Interviewer: What is the target?

Designer: It is thioredoxin peroxidase from Candidatus Shikimatogenerans, or possibly one domain of it. Enzymes of this family reduce peroxides.

Interviewer: We start with a 69-residue minibinder.

The target sequence is MYYNNYNLIGKKAINFNTTGVFKKKIINKFNFFKYKKNNKALLFFFPKNFTNCYIELNNLQKKIKKFKSKNVKILAISTDNEYSHLNWMKISKKKGGIKGVNFPILSDLNKIISYYYKTLSGYYKISNNIILKNKGQLICNKTIILIDNKNFIKYYASNDDIINISIKEILRIINILK

The starting binder is MEEEEELVLIDEFVEAIVDDLRESRGGKSSRRADKERVRRQLPQNPELREGILEELREIVRRARRRRRR

This is the structural model for those sequences.
């Protein structure tokens, strides 16, 4: 725990490039800061495609105009590949899918974005150095990160997979951020 | 000298990522291919690379201090 003190609050967000999906199209060179610009950003890291996380993704979409009116850019990230994201986007909400989601969903295949933003369920073992290793597969905990228009991280909340994230509470917090 | 230490730290981080990916994916691609895939991503993300490297240096620095008694 003390070896991995990663309090991100108050630190500047870091730019990144990765592949993603937006409007059923693969974006091979998605750049976070070019997408965000001077807006606030909501990053939603989620464990895995084809899970209960369709609930949060669809709830974000349902409120997308509200986020836009508050100058908030939404993007979601998982460690699934982009073709898996596309396949999930073909499935209706009624069947547990995310058809109709209209914000980027990014593929962090090598987990380096998720590692830096401290959303992984554990740590990498680094040989011959200090080692902390989570048992099992390293995937994202269900996590919301809010970043202000000056690129400071203002909010970090991570939940167990079984706990739904309240988008209403996120909107309340966004109204406090200026 | 510092450049050599940096390359060692980055290589160890890459190896740790590769170990995780191979464990979770069942080793369907070769280890060499997995290493190349991860290595290629780091220079495309220079801010992430530098942030990760700074963390790795701090981890090593803390470990060295605790071993000096």
């Amino acid at each position: 725990m003390y070896y991995n003190n990663y309090n991100l609050i108050g630190k500047k967000a870091i730019n990144f490039n990765t592949t993603g999906v937006f409007k059923k199209k693969i974006i091979n060179k998605f750049n976070f800061f070019k997408y965000k610009k001077n807006n606030k950003a909501l990053l939603f890291f989620f464990p895995k495609n084809f899970t209960n996380c369709y609930i949060e993704l669809n709830n974000l979409q349902k409120k997308i105009k509200k986020f836009k009116s508050k100058n908030v850019k939404i993007l979601a990230i998982s460690t699934d590949n982009e073709y898996s994201h596309l396949n999930w986007m073909k499935i209706s909400k009624k069947k547990g899918g995310i058809k109709g989601v209209n914000f980027p969903i990014l593929s962090d295949l090598n987990k380096i974005i998720s590692y830096y933003y401290k959303t992984l369920s554990g740590y990498y073992k680094i040989s011959n150095n200090i080692i902390l290793k989570n048992k099992g597969q390293l995937i994202c905990n269900k996590t919301i990160i809010l970043i202000d228009n000056k690129n400071f991280i203002k909010y970090y909340a991570s939940n167990d997979d079984i706990i739904n994230i309240s988008i209403k509470e996120i909107l309340r917090i966004i109204n406090i951020l200026k | 000298m510092e450049e050599e230490e940096e390359l060692v730290l980055i290589d160890e981080f890459v190896e740790a990522i590769v170990d995780d990916l191979r464990e979770s994916r069942g080793g369907k691609s070769s280890r060499r291919a997995d290493k190349e895939r991860v290595r290629r991503q780091l220079p495309q993300n220079p801010e992430l690379r530098e942030g990760i490297l700074e963390e790795l240096r701090e981890i090593v620095r803390r470990a060295r201090r605790r071993r000096r008694r």

Where do they meet?

Designer: The site includes the target's helical Ile112, Tyr115 and Tyr116, with loop residues such as Asn17, Asn110, Lys111 and Tyr124. The binder approaches with three helices. All structures and binding effects here are computed, and only experiments could confirm them.

Interviewer: Each design mutates the binder and is compared with the parent sequence, the best so far. What does Glu5→Ile do?

Designer: Predicted affinity decreases sharply. Neither side chain at this first-helix position has a steady target contact, so the cause is unclear. Farther along that helix, Asp20, Leu21 and Ser24 lose packing against the target's Tyr124, Lys111 and Gln137, respectively, which suggests an indirect effect.

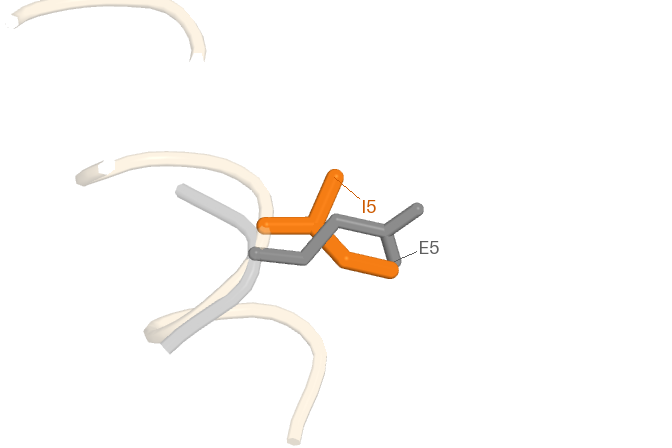
Glu5→Ile, with the old side chain gray and the new one orange; target residues, blue in the close-ups, are too distant to appear here. Only one of the repeated predictions is pictured each time, with dashes for its possible hydrogen bonds; some don't hold up in repeat predictions, and the text doesn't count them.

Interviewer: What about Asp20→Asn with Ala63→Glu?

Designer: That design ranks lower. Asp20, in the first helix, forms a salt bridge with the target's Lys111 and lies against its Tyr124 and Leu138. Neutral Asn makes a hydrogen bond in place of the bridge and loses Tyr124. Position 63, in the third helix, has no steady contact either way. I suspect the lost charge, but the pair alone cannot establish that.

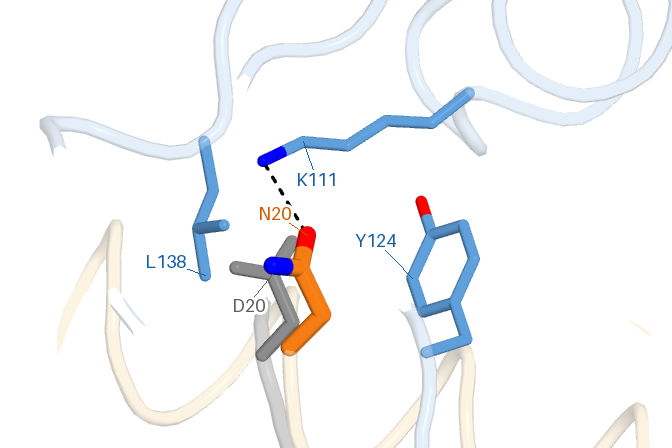
Asp20→Asn beside the target's Lys111, Tyr124 and Leu138.

Interviewer: And Ala63→Glu alone?

Designer: It scores about level with the parent sequence, and neither residue engages the target steadily. That points to Asp20→Asn as the costly half of the previous pair.

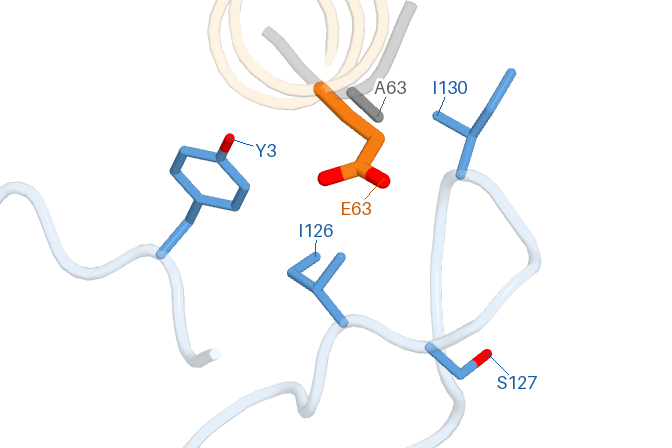
Ala63→Glu near the target's Tyr3, Ile126, Ser127 and Ile130.

Interviewer: How do Ile59→Lys and Val60→Leu fare together?

Designer: Predicted binding is weaker. In the third helix, Ile59 has no steady partner and Val60 only grazes the target's Asn129. Both replacements reach the target's Ile126, and Leu60 also rests on Asn129, while the binder's Asp20 loses the target's Tyr124. A charge beside a hydrophobic residue may be unhelpful, but the contacts don't settle which mutation is responsible.

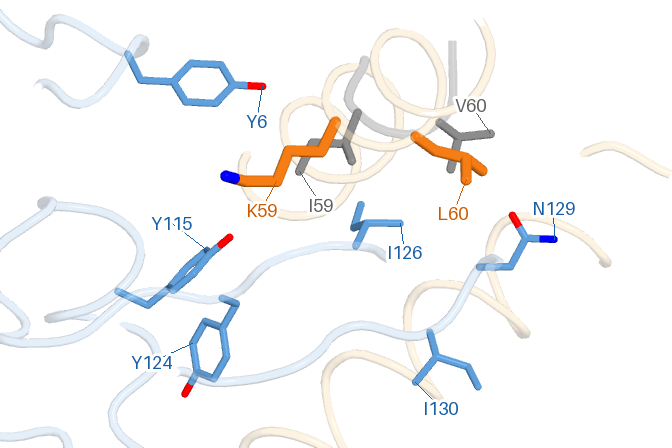
Ile59→Lys and Val60→Leu near the target's Ile126, Asn129 and Ile130.

Interviewer: What happens with Ile52→Arg?

Designer: The calculation strongly disfavors it. Ile52 sits in the third helix against the ring of the target's Tyr115. With Arg, no reliable binding arrangement emerges, so its contacts are unknown. A long, charged side chain probably fits poorly where a compact hydrocarbon meets an aromatic surface.

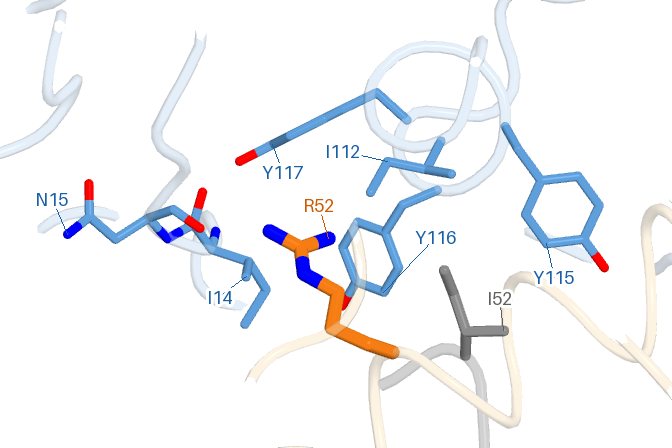
Ile52→Arg laid onto the parent's pose, near the target's Ile112, Tyr115 and Tyr116.

Interviewer: What about Gln41→Tyr with Arg64→Leu?

Designer: Predicted affinity increases. Gln41, in the second helix, hydrogen-bonds to the target's Asn110 and packs against Asn110 and Ile112. Tyr keeps that packing and bonds instead to the backbone of the target's Asn17. The binder's Ile17 and Leu42 also gain contact with Ile112, though a few contacts elsewhere disappear.

A ring tipped with a hydroxyl plausibly suits this partly hydrophobic, partly polar patch. Position 64, in the third helix, has no steady contact before or after, but its contribution isn't separated. Both mutations enter the parent sequence.

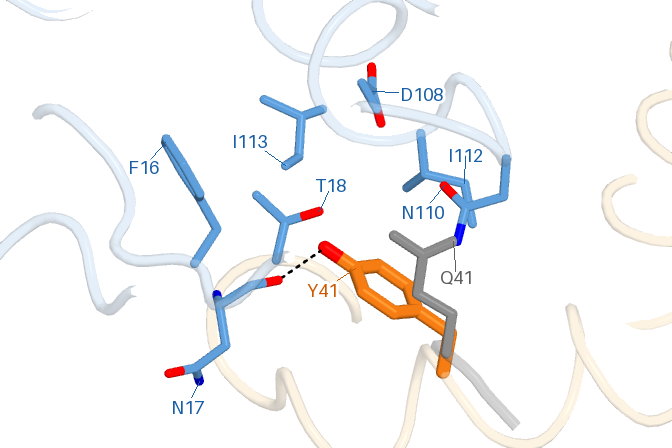
Gln41→Tyr among the target's Asn17, Asn110 and Ile112.

Interviewer: And Gly27→Pro?

Designer: It scores above the parent sequence and is carried forward. This loop position has no steady target contact with either residue, and Asp20 even loses some packing on the target's Lys111, so contacts don't explain the gain. Proline restricts the backbone far more than glycine and may steady the loop after the first helix.

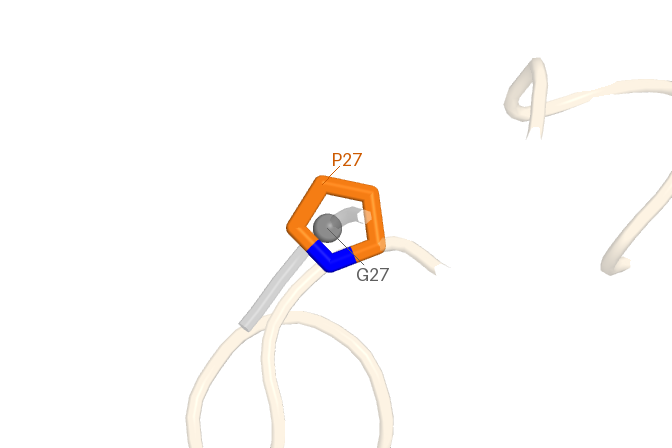
Gly27→Pro, with no target residue close enough to draw.

Interviewer: What does Arg25→Tyr do?

Designer: The design ranks lower. From the first helix, Arg25 hydrogen-bonds to the backbone of the target's Thr79 and Leu109, despite lying near the similarly charged Lys111. Tyr removes that possible repulsion and leans on Lys111, but gives up the backbone bonds. Those seem to be worth more, and arginine's long reach and hydrogen-bond donors suit them.

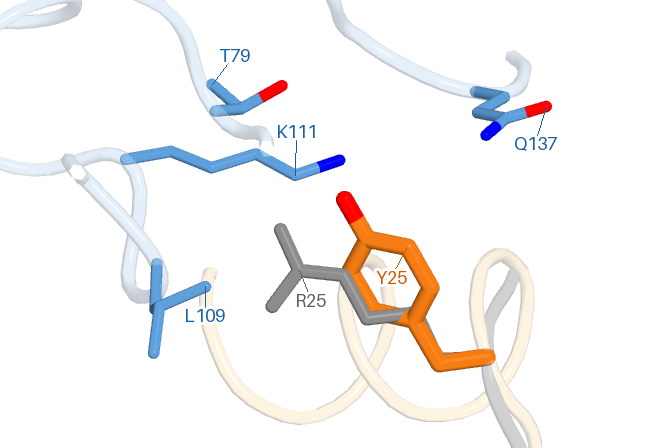
Arg25→Tyr near the target's Thr79, Leu109 and Lys111.

Interviewer: How about Leu21→Lys with Glu55→Asp?

Designer: Predicted binding is much weaker. Leu21, in the first helix, rests against the target's Lys111, whereas Lys21 finds no steady partner, perhaps because the charges repel. In the third helix, Asp55 preserves Glu55's hydrogen bond to the target's Tyr115 and salt bridge to its Lys118, but no longer packs on Tyr115. Arg25 also loses its bond to the target's Leu109. Either mutation, or both, could be responsible.

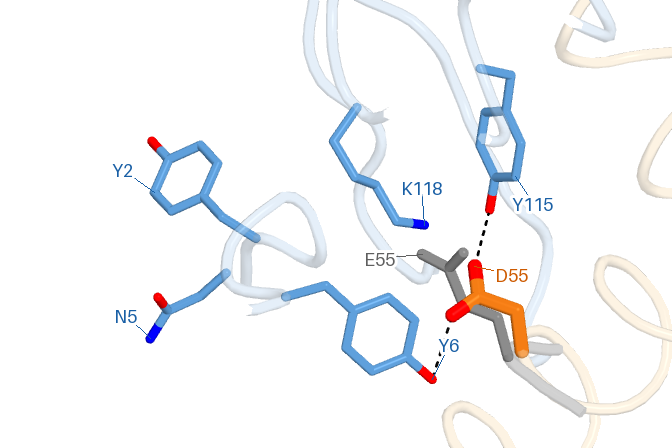
Glu55→Asp near the target's Tyr6, Tyr115 and Lys118.

Interviewer: And Leu53→Ala?

Designer: Predicted affinity is essentially unchanged. Neither residue at this third-helix position contacts the target steadily. Neighboring Ile52 loses contact with the target's Ile112, at no evident cost. The parent sequence keeps Leu.

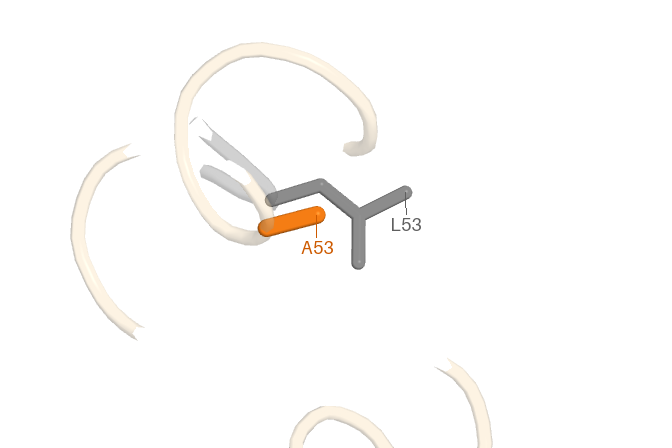
Leu53→Ala, with no target residue within drawing range.

Interviewer: What does Ala63→Glu do in the current parent sequence?

Designer: Again it ranks about the same and is not retained. With no steady target contact, the added charge seems to have little to act on.

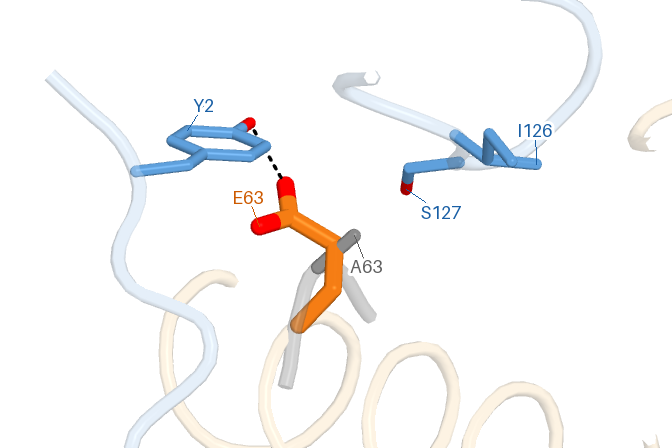
Ala63→Glu near the target's Tyr2, Ile126 and Ser127.

Interviewer: What about Tyr41→Glu with Glu58→Pro?

Designer: That scores far below the parent sequence. Glu41 hydrogen-bonds to the target's Asn110, but loses the tyrosine's packing on Asn110 and Ile112 and its bond to the Asn17 backbone. The binder shifts, and its Ile17 leaves Ile112 too. Position 58 has no steady contact either way, but proline within the third helix cannot donate a backbone hydrogen bond and could distort it. The two effects can't be separated.

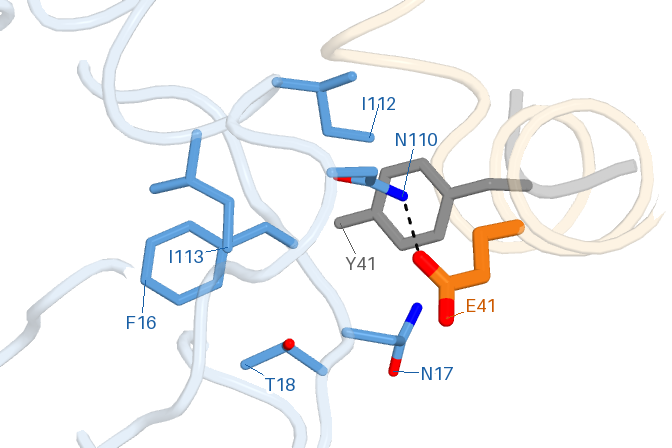
Tyr41→Glu among the target's Asn17, Asn110 and Ile112.

Interviewer: How do Ser24→Glu and Glu55→Ile fare?

Designer: The calculation favors them, and both join the parent sequence. Ser24, in the first helix, only brushes the target's Lys111, while Glu forms a salt bridge with it and contacts the target's Gln137. Ile55 gives up the polar bonds to the target's Tyr115 and Lys118 and nestles against its Tyr6, Tyr115 and Tyr116. The binder's Leu56 and Ile59 also pick up the target's Ile126 and Tyr2, respectively.

An acid beside a lysine and a hydrocarbon among aromatic rings both make chemical sense, though neither can take sole credit.

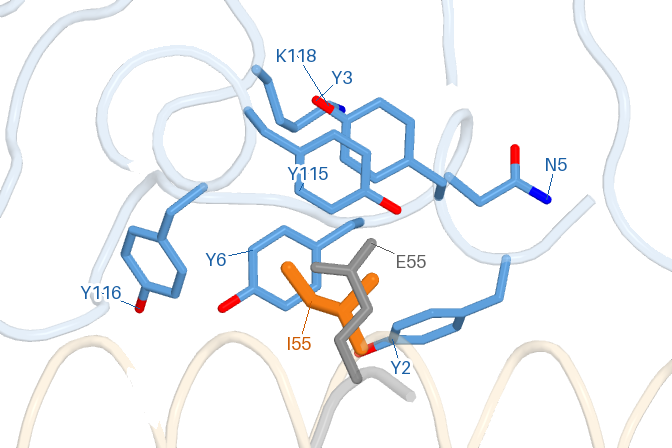
Glu55→Ile among the target's Tyr6, Tyr115, Tyr116 and Lys118.

Interviewer: What happens with Asp20→Ala and Leu48→Phe?

Designer: Predicted affinity drops steeply, and the binder can no longer be placed with confidence. Ala cannot supply Asp20's salt bridge to the target's Lys111. Leu48, in the third helix, fits against the target's Ile14, Ile112 and Tyr116, where a rigid phenyl ring might be too bulky. That remains a guess, since both changed together.

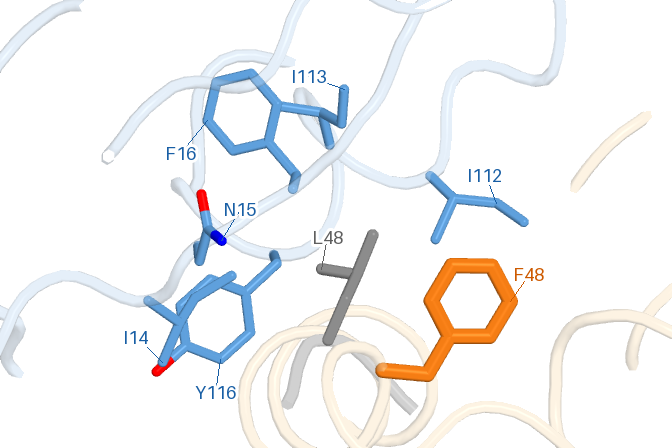
Leu48→Phe laid onto the parent's pose, near the target's Ile14, Ile112 and Tyr116.

Interviewer: And Asp20→Asn by itself?

Designer: It ranks far lower, with no dependable pose. Asp20 bridges to the target's Lys111 and touches its Tyr124 and Leu138. Asn is nearly the same size but neutral, so the negative charge probably matters, even with Glu24 available to the same lysine. That fits both earlier designs that replace Asp20.

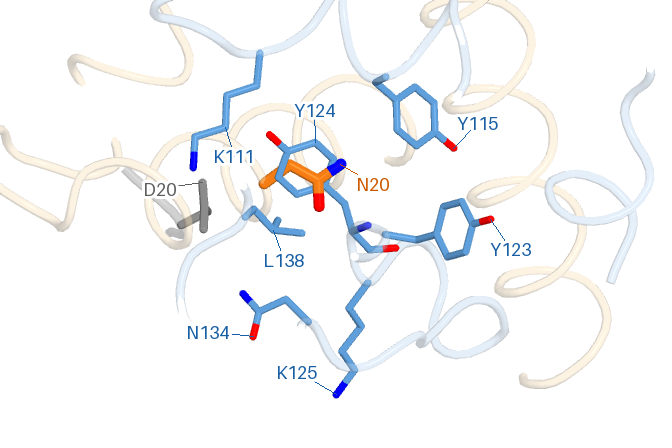
Asp20→Asn laid onto the parent's pose, near the target's Lys111, Tyr124 and Leu138.

Interviewer: What about Glu12→Ala with Ala63→Glu?

Designer: Predicted binding hardly changes, so the parent sequence stays. Glu12, in the first helix, hydrogen-bonds to the side chain and backbone of the target's Ser127, whereas Ala touches its Ile131. Ala63 now rests on the target's Asn129, while Glu only skims its Tyr2 and Ile126. The Ser127 bonds appear dispensable, although the changes could offset each other.

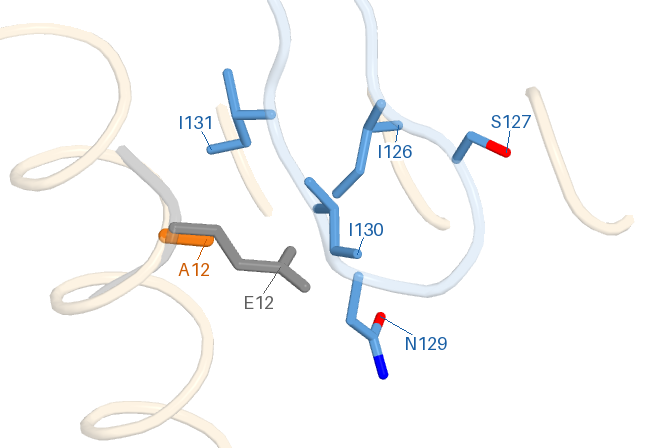
Glu12→Ala near the target's Ser127, Asn129 and Ile131.

Interviewer: Which design is best overall?

Designer: The one carrying Ser24→Glu, Gly27→Pro, Gln41→Tyr, Glu55→Ile and Arg64→Leu. It ranks far above the start, and its interface is predicted with confidence.

Its sequence is MEEEEELVLIDEFVEAIVDDLREERGPKSSRRADKERVRRYLPQNPELREGILEILREIVRRALRRRRR

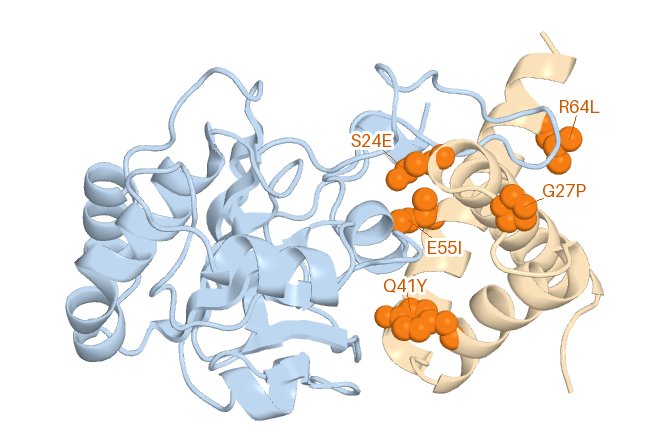
The whole final complex, with the target pale blue, the binder pale orange and side chains that differ from the start as orange spheres.

Interviewer: So what does this target want from a binder?

Designer: The predictions favor hydrophobic side chains over the target's Ile112, Tyr115 and Tyr116, supplied by the binder's Phe13, Ile17, Leu42, Leu48, Ile52 and Ile55. Around the target's Lys111 they favor a negative charge, most clearly Asp20, with Glu24 and nonpolar Leu21 alongside. Arg25 and Tyr41 reach the target's backbone with hydrogen bonds, and Pro27 is preferred to glycine in the loop. Support for positions 21, 24, 41, 48 and 55 comes only from paired mutations, and positions 13, 17 and 42 are never varied.

The predictions argue against neutralizing Asp20, putting Arg at 52, or exchanging Arg25 for Tyr. Less directly, they caution against Lys at 21, Phe at 48 and Pro at 58 in the third helix. Positions 53 and 63 tolerate the changes tried, but Glu5→Ile shows that even a position without target contacts can carry a large predicted cost.